# Fitting a minibinder to a greasy helix and its loops

How does a small, soluble protein grip a surface made mostly of hydrocarbon? This site on a lytic transglycosylase domain-containing protein from Solirubrobacterales offers valines, isoleucines and a tryptophan, interrupted by polar groups that are costly to bury without partners.

Target: MVAVGVLVIVSWPTVHHDIQRIVLPLTHADIIRQQAQEKQLDPGLIAAVIDAESKFNDQDTSSAGALGLMQLEPDTARFIARRSGATNFHIADLSTPQVNIAYGAWYLHYLLQRYGGNEALALAAYNGGEANVDRWLVTASQSGRDFTVAQIPFPETRAYVGKVLGLRASYRAAYASELGI

Starting binder, a 67-residue helical design: MSKELLKQYHADIEKIKNFYGPRYKDILKKAEEILDQGVEVQKNPNDKDAQEKLQKLREELQKLKSQ

This is the structural model for those sequences.
Amino acid sequence: MVAVGVLVIVSWPTVHHDIQRIVLPLTHADIIRQQAQEKQLDPGLIAAVIDAESKFNDQDTSSAGALGLMQLEPDTARFIARRSGATNFHIADLSTPQVNIAYGAWYLHYLLQRYGGNEALALAAYNGGEANVDRWLVTASQSGRDFTVAQIPFPETRAYVGKVLGLRASYRAAYASELGI
Amino acid sequence: MSKELLKQYHADIEKIKNFYGPRYKDILKKAEEILDQGVEVQKNPNDKDAQEKLQKLREELQKLKSQ
Repeated sequence: MVAVGVLVIVSWPTVHHDIQRIVLPLTHADIIRQQAQEKQLDPGLIAAVIDAESKFNDQDTSSAGALGLMQLEPDTARFIARRSGATNFHIADLSTPQVNIAYGAWYLHYLLQRYGGNEALALAAYNGGEANVDRWLVTASQSGRDFTVAQIPFPETRAYVGKVLGLRASYRAAYASELGI
Repeated sequence: MSKELLKQYHADIEKIKNFYGPRYKDILKKAEEILDQGVEVQKNPNDKDAQEKLQKLREELQKLKSQ
């Protein structure tokens, strides 16, 4: 049995696209397309967040209680329900791919609006929390400096942002047709 | 194989096993066939028979992925 990583290296010029479609999981492309269109998001970004958060495991629950494909925390999901006008929202609904992706896409859109379209800051907030990102931006402004991704204090959040942006490029390249790109 | 290559190898295999379940061996075998045929296409880029064989392998992979 030959490692997929080795296969990608050897085969790059001719079959890289085929191999990437093996190593990158993708389910629910129809939901991802629909939600990307509704929330004015790059469908590759949504796929990348799902990969980074759950590896497309719709039953994933973290030790902190984050739920489903996009790993939504219950408090975040309740915030989304209130702001989006949802009625009869139940936390258990987050195990459903349609509900989970709809809420995660809403939250990504919200964060992008909050941070002026800056994807790195939106992703930092998705992982590390809005309060933390807002504090970092205030500190940088008070010091007369622009805030850069390299200056994210949390190593885990900094790595998360780089990982998702790399995965976004990979999903856009491997799954352009399925994602409607 | 460097530590980074070995780590990526294990991560890729685990991702494939987790996503494809029992079918993962068939997926890996098809991936190997595609790689071998990709080498043939690289050797002779204008060989239409080699290109057709690669396309047929891609179709077979898609069927395996959709099971």

Every structure and outcome here comes from computation, and no binding has been measured. Each step makes swaps in the binder and is compared with the parent sequence, the best design up to that point.

## The loop and helices 2 to 4

Q: Binder F19, in helix 2, lies against target P25 and T27, while binder Q42, in helix 3, hydrogen-bonds to target T14. What does F19A+Q42Y do?

A: The predicted result is a draw, so the parent sequence stays. In a shifted pose, binder A19 keeps target P25 and binder Y42 meets target W12. Gains and losses may cancel.

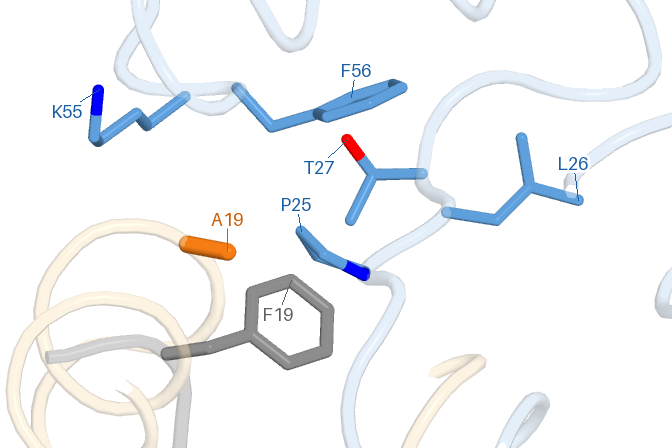
F19A near target P25, L26 and T27, with the old side chain gray, the new one orange and target residues blue. Throughout, dashed lines are the polar contacts of just the one model drawn; the text counts only contacts that most of the models share.

Q: Binder D12, in the loop before helix 2, touches target V23. What about D12Y?

A: The modelled interface is about as good as before, and the swap is dropped. The ring reaches target I19, Q20 and V23, but the pose shifts and binder I34 leaves target D18, possibly offsetting the extra packing.

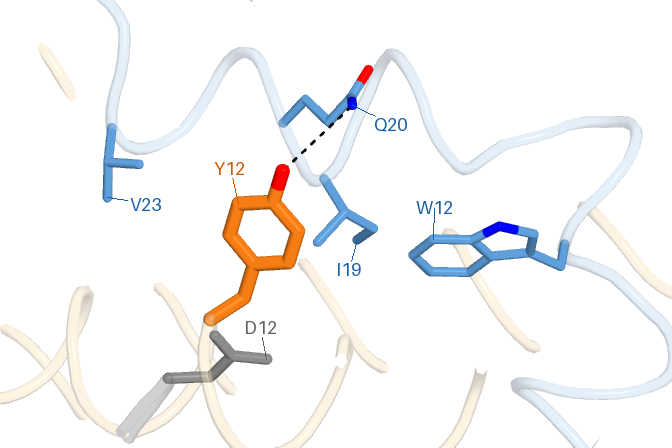
D12Y with target W12, I19, Q20 and V23.

Q: Binder L35, in helix 3, packs against target L7 and I19, and binder L54, in helix 4, against target V15. How does L35K+L54I fare?

A: It is computed to be unfavorable and is discarded. No reliable pose emerges. A charge among hydrocarbons is a plausible cause, though either swap could be responsible.

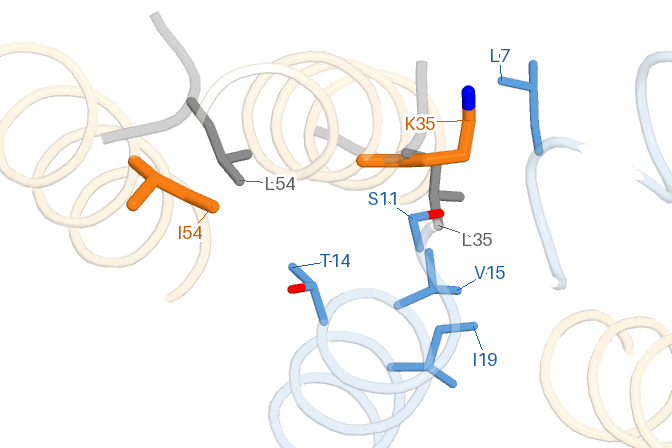
L35K+L54I with target L7, V15 and I19.

Q: Binder K15, in helix 2, forms a salt bridge with target D51, and binder I27, in helix 3, grazes target I22. What follows from K15Y+I27T?

A: A predicted loss, leaving the parent sequence in place. The binder cannot be positioned with confidence. Removing the charge pair may matter, as may making helix 3 more polar.

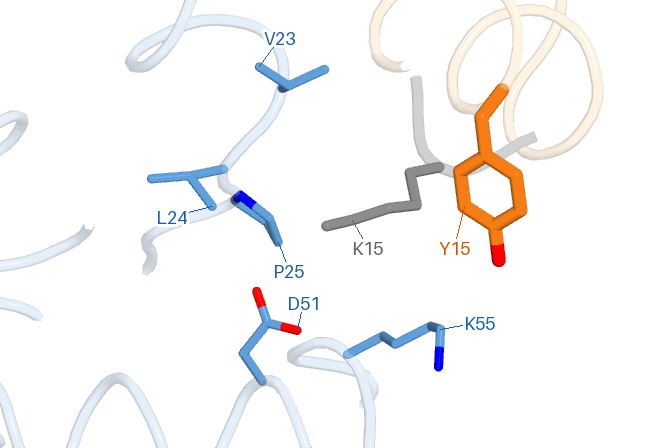
K15Y laid onto the earlier pose, near target P25, D51 and K55.

Q: Neither binder A11, in the loop, nor binder Q51, in helix 4, touches the target steadily. What does A11I+Q51N bring?

A: A large predicted gain, and this becomes the parent sequence. Binder I11 packs against target V23, while binder N51 has no steady partner. The pose shifts, bringing binder Y9 against target W12 and H16, with a hydrogen bond to the histidine. Isoleucine suits a valine neighbor, but neither swap is tested alone.

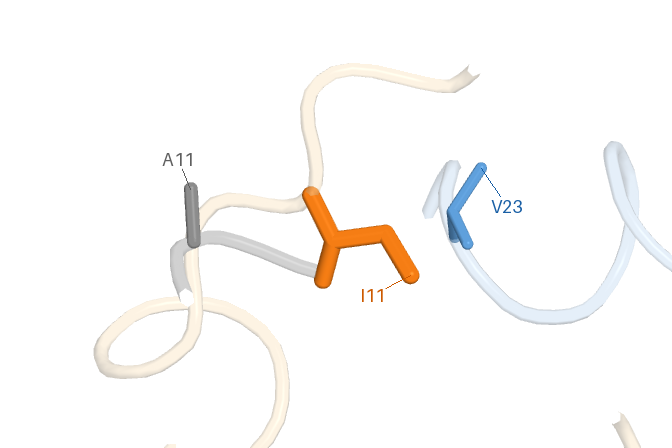
A11I beside target V23.

## Helices 1 and 2

Q: Binder L5, in helix 1, now rests on target V8. What happens with L5H?

A: The modelled interface deteriorates sharply, and leucine stays. Histidine finds no steady contact, and as the pose moves, binder Y9 loses target W12 and H16. A polar ring probably fits poorly along this greasy stretch.

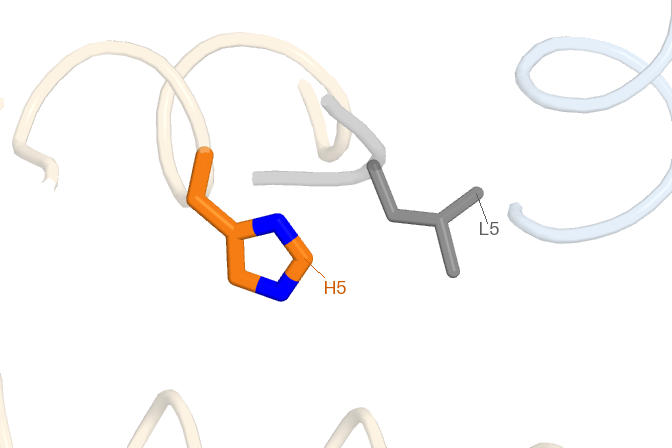
L5H, with the old binder laid onto the new pose.

Q: Binder F19 still covers target P25 and T27. What is the effect of F19L?

A: It is expected to reduce affinity greatly and is not kept. Leucine touches target V23 and P25, the pose shifts, and binder D12 loses its salt bridge to target K55. The flat ring may hold this arrangement in place, although alanine was tolerated alongside Q42Y in the starting design.

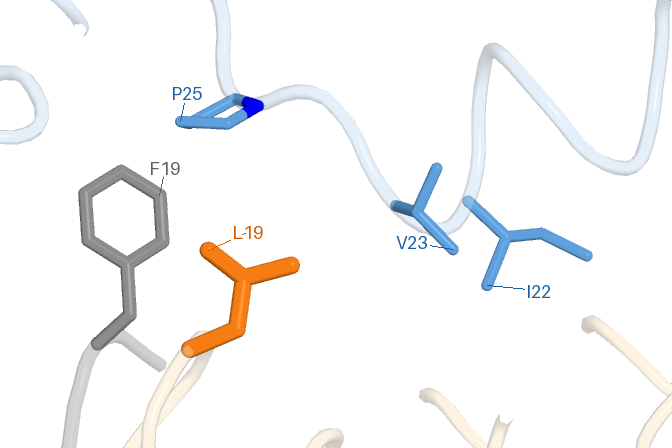
F19L with target I22, V23 and P25.

Q: Back at binder L5, against target V8, what does L5F do?

A: This swap is expected to enhance affinity and joins the parent sequence. Phenylalanine packs on target I19. In the adjusted pose, binder L35 and V39 take over target W12 from binder Y9. Since histidine is also aromatic, the benefit likely depends on the ring being nonpolar.

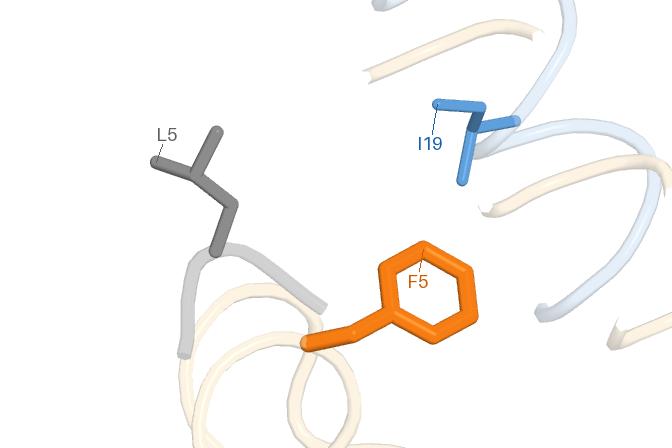
L5F beside target I19.

## Around target W12 and I22

Q: Binder Q42 now lies against target W12. How does Q42V compare?

A: The modelled interface deteriorates, so glutamine remains. Valine still touches the tryptophan, but binder N51 loses its packing on target I9 and its hydrogen bond to the backbone of target V10. A short, branched side chain may seat this region less well.

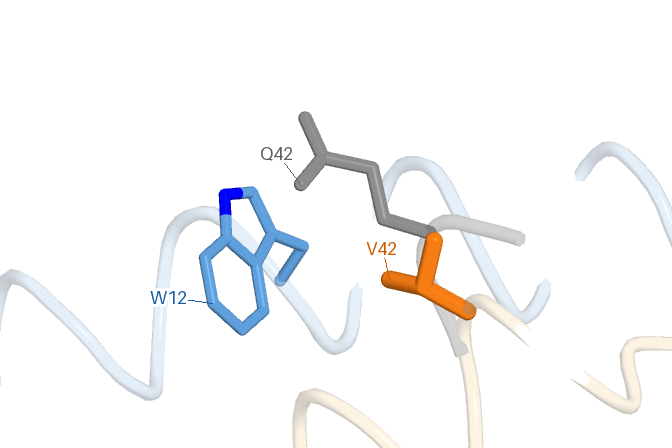
Q42V beside target W12.

Q: Binder Y20, in helix 2, packs on target I22 and hydrogen-bonds to its backbone. What comes of Y20V?

A: A large predicted loss, and the swap is set aside. Valine only brushes target I22, and binder F19 slips off target T27. Tyrosine probably earns its place by supplying both a broad surface and a hydroxyl.

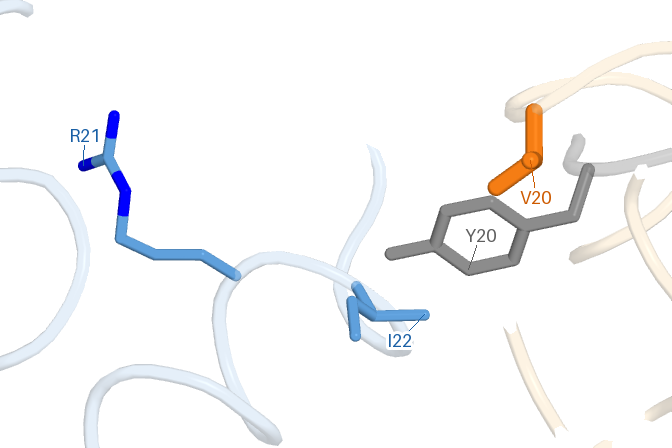
Y20V with target R21 and I22.

Q: Binder L28, in helix 3, scarcely reaches target I22, and binder Q42 packs on target W12. What about L28I+Q42T?

A: The pair is computed to be strongly unfavorable and goes no further. Binder I28 has no steady contact, and binder T42 only skims target W12. Both new side chains branch close to the backbone, which helices tend to dislike, but their effects cannot be separated.

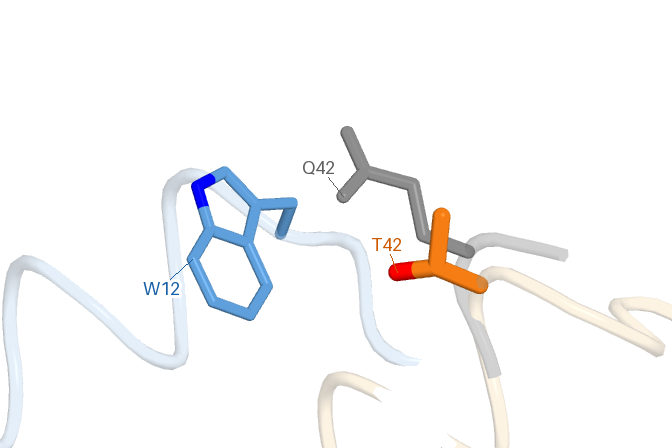
Q42T beside target W12.

Q: Binder Y9, in helix 1, hydrogen-bonds to target H16 and packs on it and target I19. Binder K48, in helix 4, touches target L7. What does Y9D+K48R do?

A: Predicted affinity falls steeply, so the parent sequence holds. Neither new residue keeps a steady contact, and the shifted pose pulls binder F5 off target I19 and binder V39 and Q42 off target W12. Losing the ring is a likely contributor, though the swaps come together.

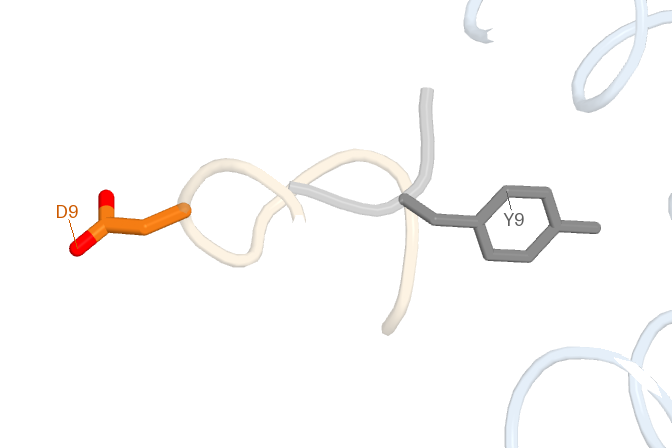
Y9D, with the old binder laid onto the new pose.

Q: Binder L35 sits against target W12 and I19. How does L35F fare?

A: It gives a predicted loss and is dropped. Phenylalanine touches target I9 and I19 but gives up the tryptophan, and binder N51 loses its backbone hydrogen bond. Leucine's shape seems better matched to this space.

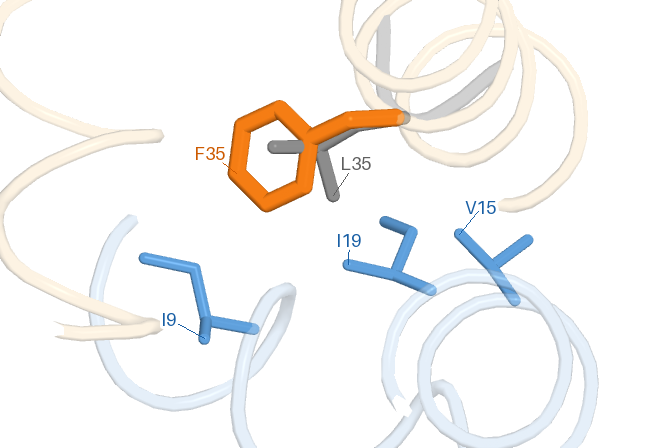
L35F with target I9, V15 and I19.

## From target H16 to T27

Q: With binder F19 on target P25 and T27, what does the added hydroxyl of F19Y do?

A: It is computed to be unfavorable, and phenylalanine stays. Tyrosine touches target V23, L24, P25 and K55 and hydrogen-bonds to target D51, but in a different pose. Satisfying the hydroxyl may cost a better overall fit.

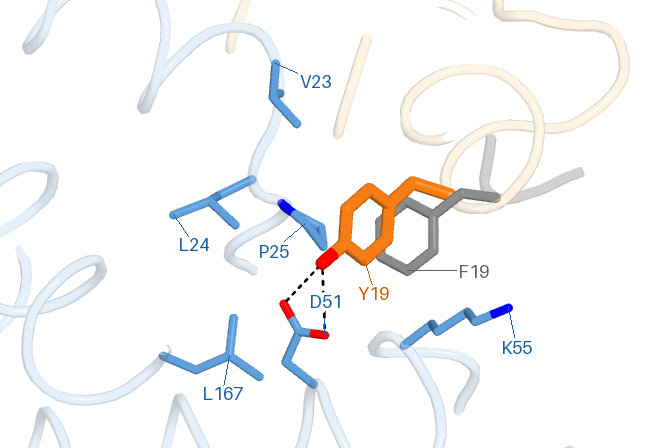
F19Y with target V23, L24, P25, D51 and K55.

Q: Binder Y9 engages target H16 and I19, and binder I16, in helix 2, packs on target V23. What results from Y9N+I16V?

A: The modelled interface deteriorates badly, and the pair is discarded. Both smaller side chains merely graze the target, and binder F5 and L35 lose target I19. This fits a need for tyrosine at binder position 9, again without isolating it.

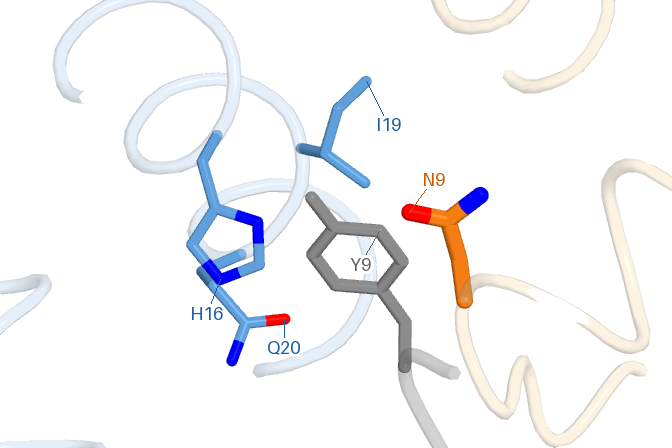
Y9N with target H16, I19 and Q20.

Q: Binder L28 only just touches target I22. What happens with L28F?

A: A large predicted loss, so leucine is retained. The ring gets no better hold on target I22, while the pose shifts and binder F5 and Y9 lose target I19 and H16, respectively. Local contacts do not explain this; packing within the binder may be disturbed.

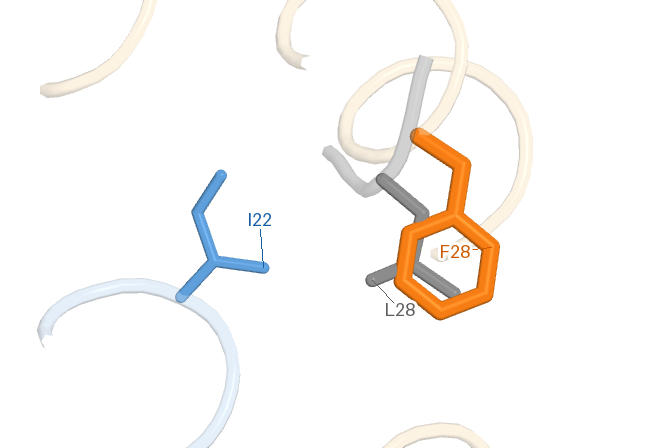
L28F near target I22.

Q: Binder A31, in helix 3, lightly touches target I19, and binder Q42 rests on target W12. What does A31V+Q42D bring?

A: It is expected to reduce affinity markedly and is not adopted. Binder V31 meets target I22 and binder D42 hydrogen-bonds to target T14, but binder F5 loses target I19 and binder Y9 loses target H16. Either swap might unsettle helix 1.

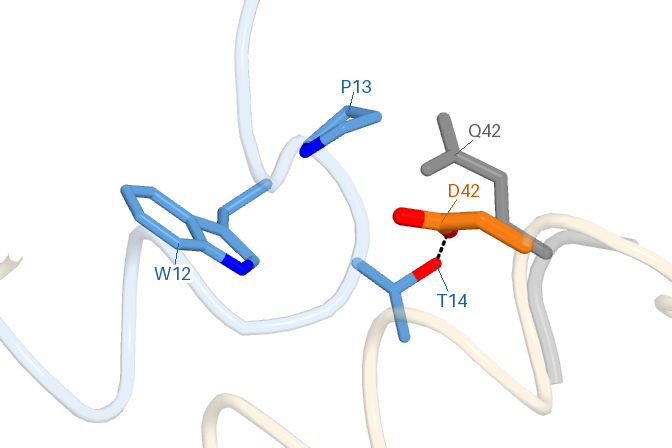
Q42D with target W12, P13 and T14.

## The whole interface

The best design carries A11I+Q51N+L5F. It has a confidently modelled interface and represents a large predicted gain over the start.

Final binder: MSKEFLKQYHIDIEKIKNFYGPRYKDILKKAEEILDQGVEVQKNPNDKDANEKLQKLREELQKLKSQ

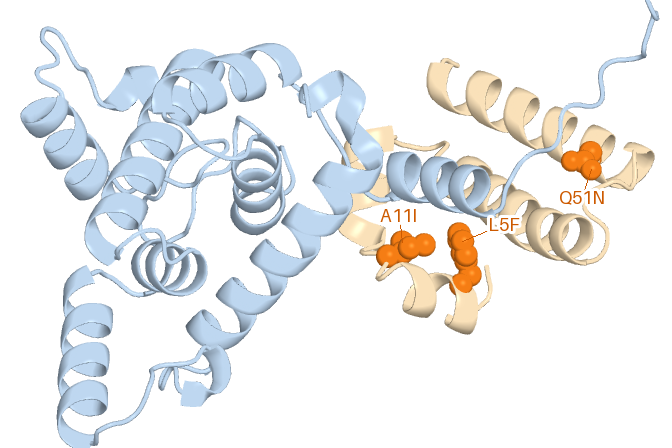
The final complex, with the target pale blue, the binder pale orange and side chains that differ from the start as orange spheres.

What does this target want? The predictions favor nonpolar cover with a few well-placed polar groups. Single swaps support phenylalanine at binder positions 5 and 19, facing target I19 and the P25 and T27 loop, and tyrosine at binder 20, gripping target I22 and its backbone. They also favor binder L35 and Q42 against target W12, and leucine over phenylalanine at binder 28.

Paired swaps give less direct support to binder Y9 against target H16, binder I11 against target V23, and binder N51, which in the final model bonds to the backbone of target V10. Salt bridges join binder D12, K15 and R58 to target K55, D51 and D18, respectively, though their individual worth is uncertain.

The predictions discourage polar residues in the greasy contacts, shrinking the binder's tyrosines, short side chains at binder 42, and extra bulk at binder 28 or 35. A new contact is favored only when the rest of the interface can accommodate it.